The target is a putative pterin-4-alpha-carbinolamine dehydratase from Micrococcales, or possibly one domain of it. The site is a helical surface from Asn45 to Ala54, the Gly55–His56–His57 loop that follows, and nearby residues including Arg82, Thr89 and Leu93.

Target sequence: MTAFTGQELTDTLNDKGLTDWKPQGDAIGTRLLTGDFATGLDLVNKIGAAAEEAGHHPDITLTFPHVDIQLTSHDTGAVTERDLDLAGTISKLAASAGVKADPNAD

The binder is an antibody Fv, starting from: VH: EVQLVESGGGLVQPGGSLRLSCAASGFDISTKKIHWVRQAPGKGLEWVASIFSIIDDDSYADSVKGRFTISADTSKNTAYLQMNSLRAEDTAVYYCARLVHRRRDEGFRRKPEDYWGQGTLVTVSS VL: DIQMTQSPSSLSASVGDRVTITCRASQSIDDELAWYQQKPGKAPKLLIYSASSLFSGVPSRFSGSRSGTDFTLTISSLQPEDFATYYCQQAYSPRTFGQGTKVEIK

Every structure and outcome here is computed, and none is measured. Numbering is sequential along each chain, not a standard antibody scheme. Binder residues are marked VH or VL, and unmarked residues belong to the target.

At the start, VH CDR-H2 lies against the helices while VH CDR-H3 meets Glu52 and the loop. Each candidate is compared with the parent sequence, the best design up to that point.

## Candidate 1

Q: VH Thr31, in CDR-H1, only grazes Ala49 and Glu53. What does the swap T31H do?

A: It is predicted to be neutral, so the parent sequence stays. VH His31 packs against Ala49, but VH Arg110 stops packing on Glu52, and the gain and loss may cancel.

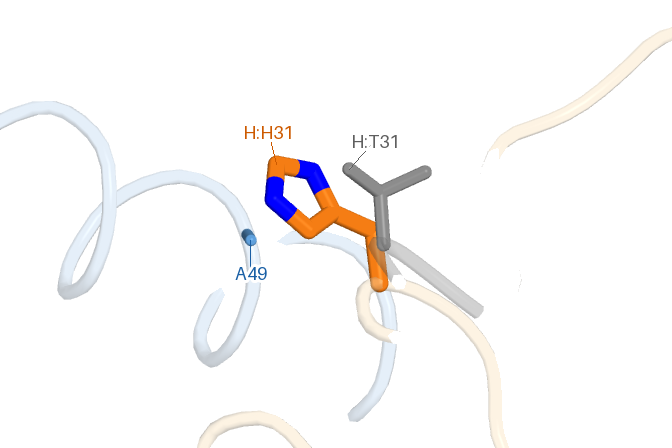
VH T31H beside Ala49, with the old side chain in gray, the new one in orange and the target in blue. Only one of the repeated predictions is pictured each time, with dashes for its possible hydrogen bonds; only those that persist from model to model count as bonds in the text.

## Candidate 2

Q: In CDR-H3, VH His101 brushes Glu52, Glu53 and Gly55, while VH Asp105 hydrogen-bonds to His56 and the backbones of Gly55 and His57. How do H101E and D105N fare together?

A: They are predicted to impair binding and are dropped. The model finds no reliable pose, so new contacts cannot be read. Placing an acid near target glutamates and removing one from beside the histidines could each contribute.

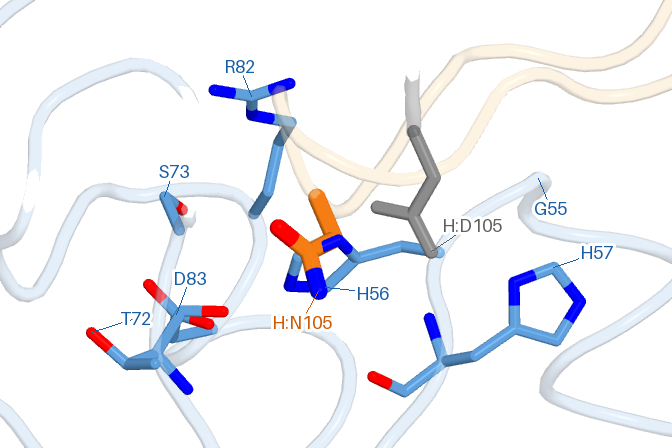
VH D105N, laid onto the parent's pose, with Gly55, His56, His57 and Arg82.

## Candidate 3

Q: VH Phe52, in CDR-H2, rests on Ala50 and Glu53. VH Arg104, in CDR-H3, lies against Gly55, His56 and the like-charged Arg82. What follows from F52L with R104T?

A: The modelled interaction is essentially unchanged, and neither swap is kept. VH Leu52 holds only Glu53, and VH Thr104 skims Gly55 and His57. Elsewhere, VH Glu106 reaches His74 and VH Ile55 leaves Thr89. Relief of charge repulsion may offset the lost packing.

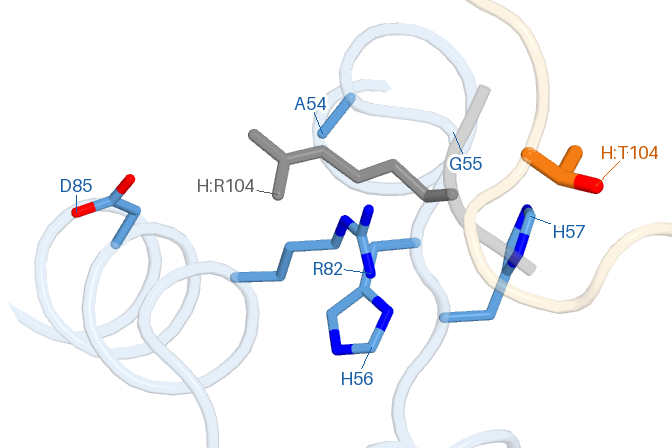
VH R104T with Gly55, His56, His57 and Arg82.

## Candidate 4

Q: In CDR-H3, VH Arg103 has no stable target contact, and VH Phe108 packs against Glu52 and His57. What is the effect of R103I with F108Y?

A: The pair is expected to enhance affinity, and this candidate becomes the parent sequence. VH Tyr108 keeps its ring on His57 and hydrogen-bonds to Glu52, VH Ile103 grazes Gly55, and VH His101 gains a bond to the Glu52 backbone. A hydroxyl suits a carboxylate partner, though this candidate cannot divide the credit between the swaps.

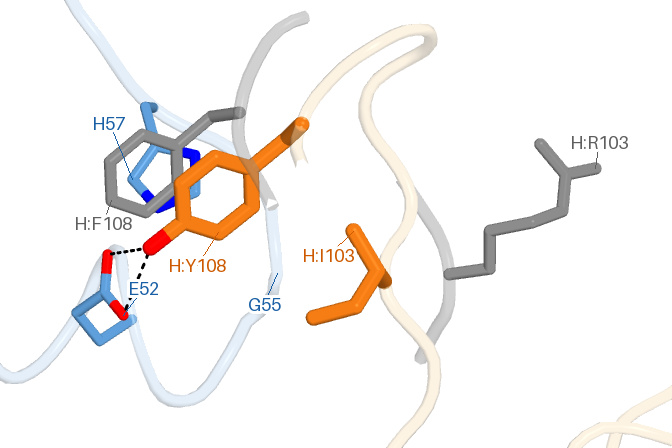
VH F108Y and R103I with Glu52, Gly55 and His57.

## Candidate 5

Q: VH Ile55, in CDR-H2, packs on Thr89 and Leu93 and has a backbone hydrogen bond with Lys92. VH His101 bonds to the Glu52 backbone and leans on Glu53. How does the calculation treat I55S with H101S?

A: It shows no clear preference, so the parent sequence stands. VH Ser55 retains only the Lys92 bond, and VH Ser101 hardly reaches Glu53. VH Arg110 trades its packing on Glu52 for a bond to that residue's backbone, which may partly compensate.

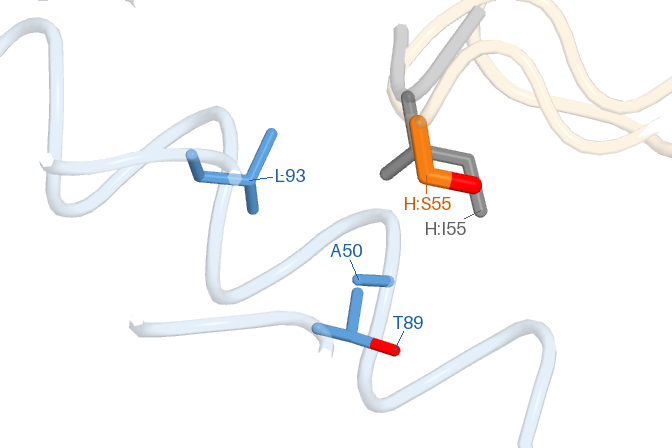
VH I55S with Ala50, Thr89 and Leu93.

## Candidate 6

Q: VH Arg102, in CDR-H3, lightly touches Ala54 and Gly55, and VH Tyr108 engages Glu52 and His57. What happens with R102N and Y108R?

A: The modelled interaction gets weaker, and both swaps are discarded. VH Asn102 touches the same residues, but VH Arg108 finds no lasting contact and VH Asp105 loses its hydrogen bond to His56. Although arginine could in principle pair with Glu52, a flexible chain seems a poor substitute for the ring.

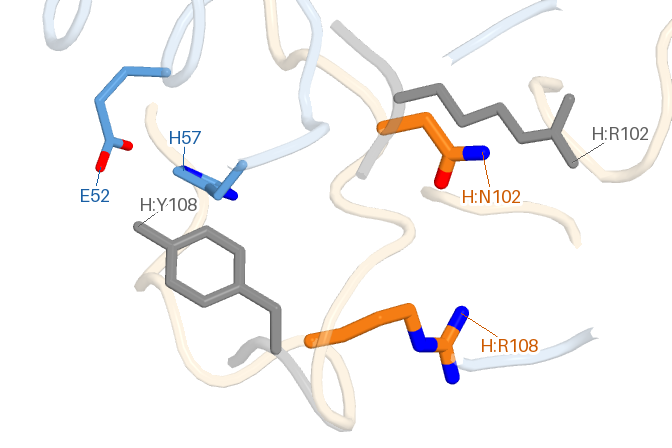
VH Y108R and R102N with Glu52 and His57.

## Candidate 7

Q: VH Asp105 now hydrogen-bonds to both His56 and His57, as well as to the loop backbone. What does D105I do?

A: This swap is predicted to be deleterious and is not kept. VH Ile105 packs against Gly55 and His57 without those bonds. VH His101 lets go of Glu52 and Glu53, VH Arg104 loses its backbone bond to Gly55, and VH Arg102 bonds there instead while approaching the like-charged Arg82. Nonpolar contact apparently cannot replace the polar network.

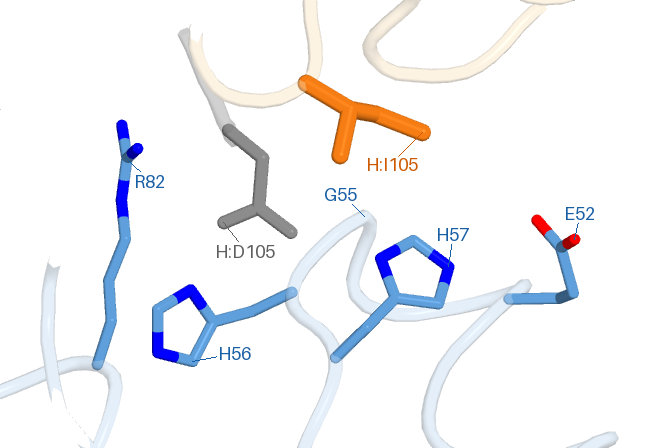
VH D105I with Glu52, Gly55, His56, His57 and Arg82.

## Candidate 8

Q: VH Asp105 has the same bonds to Gly55, His56 and His57. How does D105N fare on its own?

A: It is expected to reduce affinity, so the aspartate stays. VH Asn105 makes no persistent contact, and VH Arg110 no longer packs on Glu52. Asparagine is nearly the same shape but is uncharged and replaces an acceptor oxygen with a donor group, suggesting that the histidines favor the carboxylate itself.

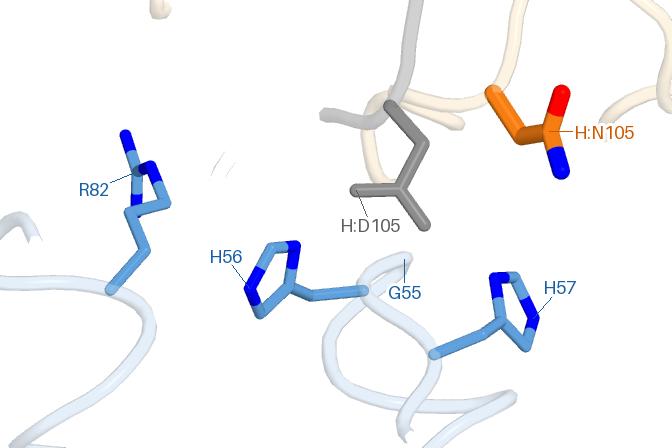
VH D105N with Gly55, His56, His57 and Arg82.

## Candidate 9

Q: VH His101 hydrogen-bonds to the Glu52 backbone and packs against Glu53. What comes of H101P?

A: The calculation favors it, and it joins the parent sequence. VH Pro101 keeps the Glu53 packing without the hydrogen bond. VH Arg104 gains a bond to the Ala54 backbone, while VH Arg110 loses its packing on Glu52. Proline restricts backbone motion and may hold CDR-H3 in a suitable shape, which serine would not do.

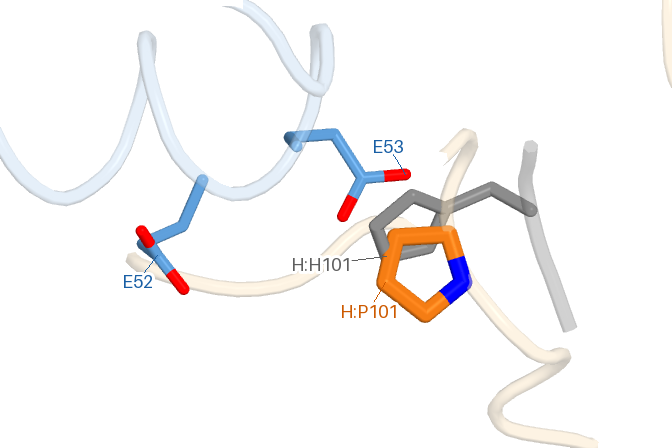
VH H101P with Glu52 and Glu53.

## Candidate 10

Q: VH Ile54, in CDR-H2, packs against Lys46, and VH Arg102 skims the stretch from Glu52 to Gly55. What do I54L and R102P do together?

A: They are predicted to improve binding, and both are carried forward. VH Leu54 spans Lys46 and Leu93, while VH Pro102 remains in only light contact. VH Tyr108 adds packing on Glu52, and VH Arg104 gives up its Ala54 bond. Wider hydrophobic contact, a stiffer CDR-H3 or both could be responsible.

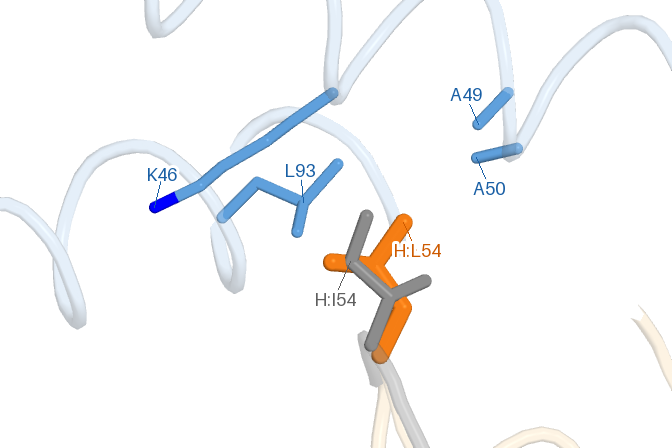
VH I54L with Lys46, Ala49, Ala50 and Leu93.

## Candidate 11

Q: VH Leu54 rests on Lys46 and Leu93, and VH Asp105 bonds to Gly55, His56 and His57. What is the outcome of L54A with D105E?

A: The modelled interaction gets much weaker, and the parent sequence is retained. VH Ala54 scarcely reaches Leu93. VH Glu105 still bonds to both histidines but loses the backbone pairing with Gly55. VH Tyr108 stops packing on Glu52, although VH Ile55 gains Lys92. The longer acid may displace the loop while alanine leaves a gap, but their shares cannot be separated.

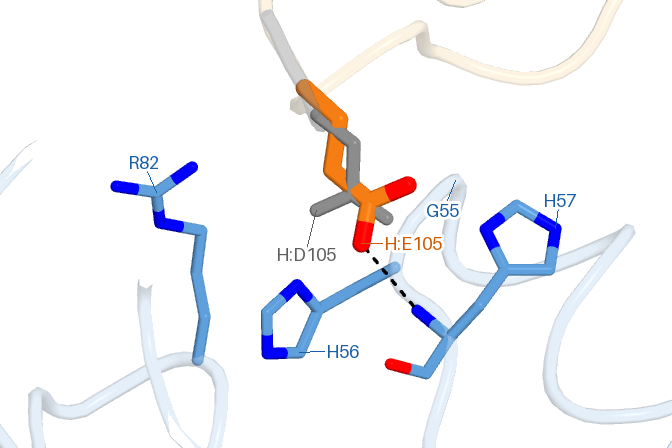
VH D105E with Gly55, His56, His57 and Arg82.

## Candidate 12

Q: VH Ser53, in CDR-H2, makes no consistent contact with the target. What does S53A do?

A: Expected affinity stays about level, and the swap is not adopted. VH Ala53 has no stable contact either, so the hydroxyl seems to matter little to the interface.

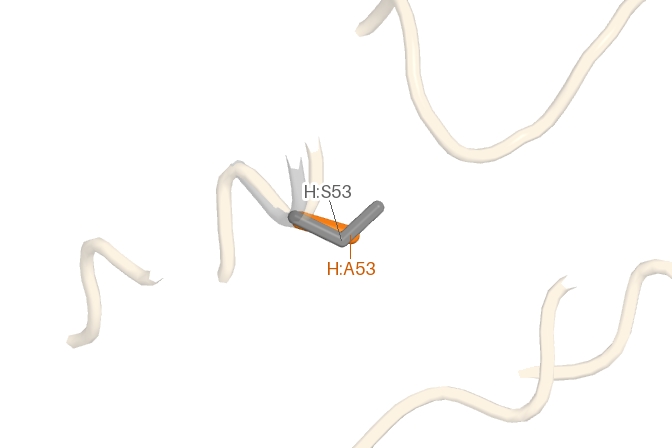
VH S53A, with no target residue close enough to draw.

## Candidate 13

Q: VH Ile55 lies against Thr89 and Leu93. How does I55L compare?

A: It is predicted to be neutral, leaving isoleucine in place. VH Leu55 covers the same residues and makes a backbone hydrogen bond with Lys92. Since serine was also tolerated alongside H101S, this position appears permissive.

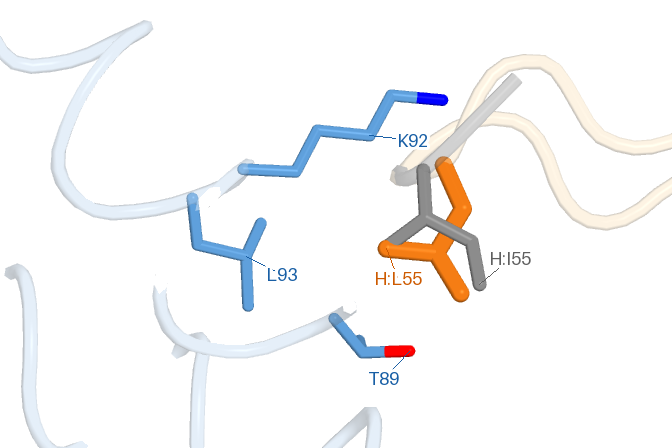
VH I55L with Thr89, Lys92 and Leu93.

## Candidate 14

Q: VH Tyr108 hydrogen-bonds to Glu52 and packs on both Glu52 and His57. What does Y108F do?

A: The calculation disfavors it, so tyrosine remains. VH Phe108 packs against Glu52, Gly55 and His57 but cannot form the hydrogen bond. Because only the hydroxyl is removed, this is the most direct evidence that its bond to Glu52 contributes.

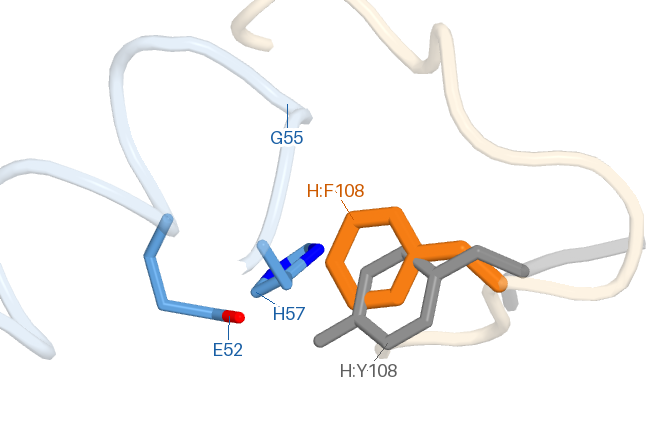
VH Y108F with Glu52, Gly55 and His57.

## Candidate 15

Q: VH Ile55 sits on Thr89 and Leu93, and VH Tyr108 on Glu52 and His57. How do I55S and Y108A fare together?

A: They are expected to reduce affinity sharply and are set aside. VH Ser55 only brushes Thr89, Lys92 and Leu93, VH Ala108 has no lasting contact, and VH Leu54 slips off Leu93. Given the earlier tolerance of I55S, losing the tyrosine is probably the larger cost, though the losses may compound.

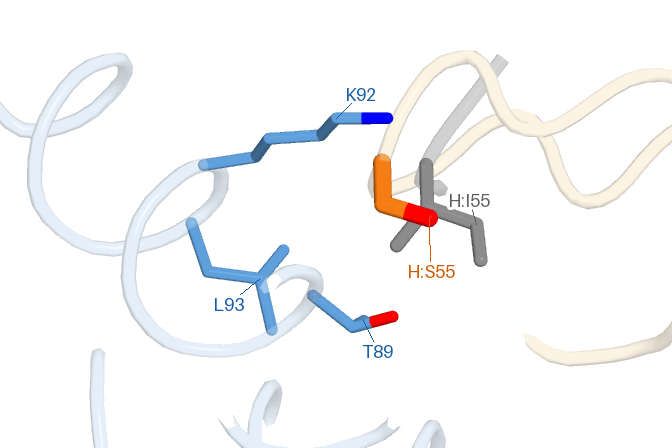
VH I55S with Thr89, Lys92 and Leu93.

## Candidate 16

Q: VH Thr31 now packs against Ala49. What is the effect of T31Y?

A: The swap is predicted to be beneficial and enters the parent sequence. VH Tyr31 also packs against Ala49, so the contacts alone do not explain the gain. Its broad ring may cover the helix better than threonine or histidine, though histidine was tried in an earlier background.

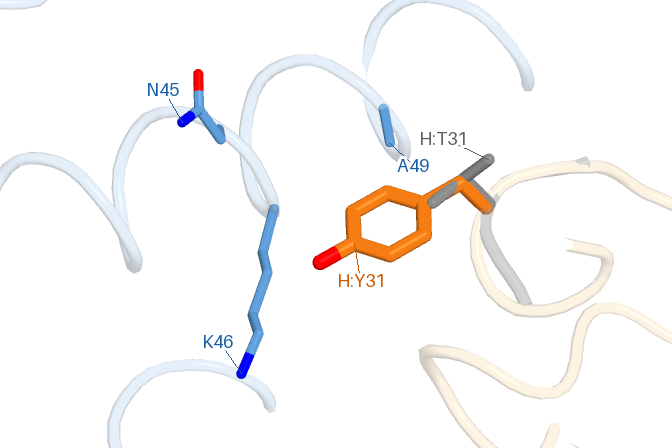
VH T31Y with Asn45, Lys46 and Ala49.

## Candidate 17

Q: Neither VH Asp114, in CDR-H3, nor VL Pro94, in CDR-L3, is in regular contact with the target. What do VH D114H and VL P94L do?

A: Predicted binding hardly moves, and the parent sequence is unchanged. Neither new residue engages the target, which probably explains the indifference.

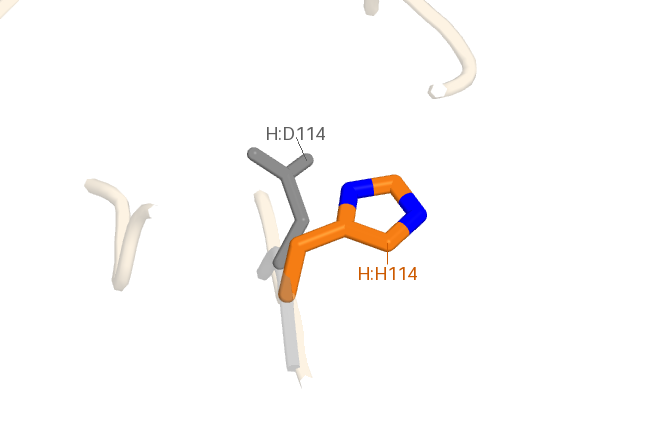
VH D114H, with no target residue near enough to draw.

## The final design

Candidate 16 is the best overall, carrying VH T31Y, I54L, H101P, R102P, R103I and F108Y with VL unchanged. It is predicted to bind far better than the starting design, and its interface is modelled with confidence.

Final sequence: VH: EVQLVESGGGLVQPGGSLRLSCAASGFDISYKKIHWVRQAPGKGLEWVASIFSLIDDDSYADSVKGRFTISADTSKNTAYLQMNSLRAEDTAVYYCARLVPPIRDEGYRRKPEDYWGQGTLVTVSS VL: DIQMTQSPSSLSASVGDRVTITCRASQSIDDELAWYQQKPGKAPKLLIYSASSLFSGVPSRFSGSRSGTDFTLTISSLQPEDFATYYCQQAYSPRTFGQGTKVEIK

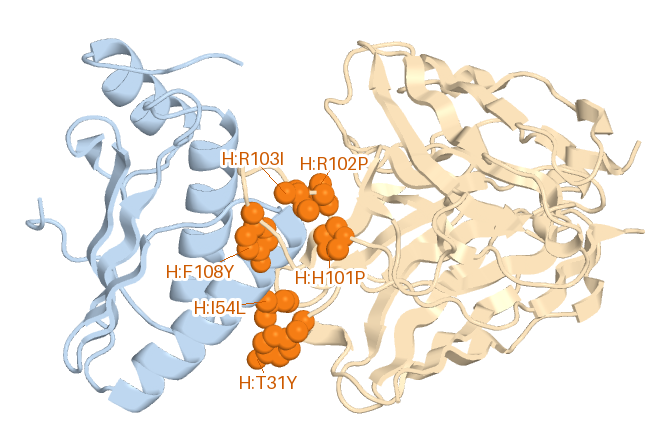
The whole final complex, with the target in pale blue, the binder in pale orange and the side chains that differ from the start as orange spheres.

## What the target wants

The predictions favor a precise polar fit at Glu52 and the Gly55–His57 loop. VH Asp105 supplies a short carboxylate for the histidines and pairs its backbone with Gly55. VH Tyr108 supplies a ring for His57 and a hydroxyl for Glu52. VH Arg110 forms a salt bridge with Glu52 and VH Lys33 makes a backbone hydrogen bond with Glu53, though neither was varied.

Along the helices, the calculations favor sizeable hydrophobic or aromatic side chains: VH Tyr31 on Ala49, and VH Leu54, introduced together with VH Pro102, across Lys46 and Leu93. Proline is also favored at VH 101, possibly for rigidity. VH 52, 55 and 104 touch the target but appear more tolerant, and swaps without target contact at VH 53, VH 114 and VL 94 bring no predicted gain.

The predictions argue against removing the charge at VH 105 or the hydroxyl or ring at VH 108. They most strongly disfavor shrinking VH 54 or 55 while also altering one of those two anchors.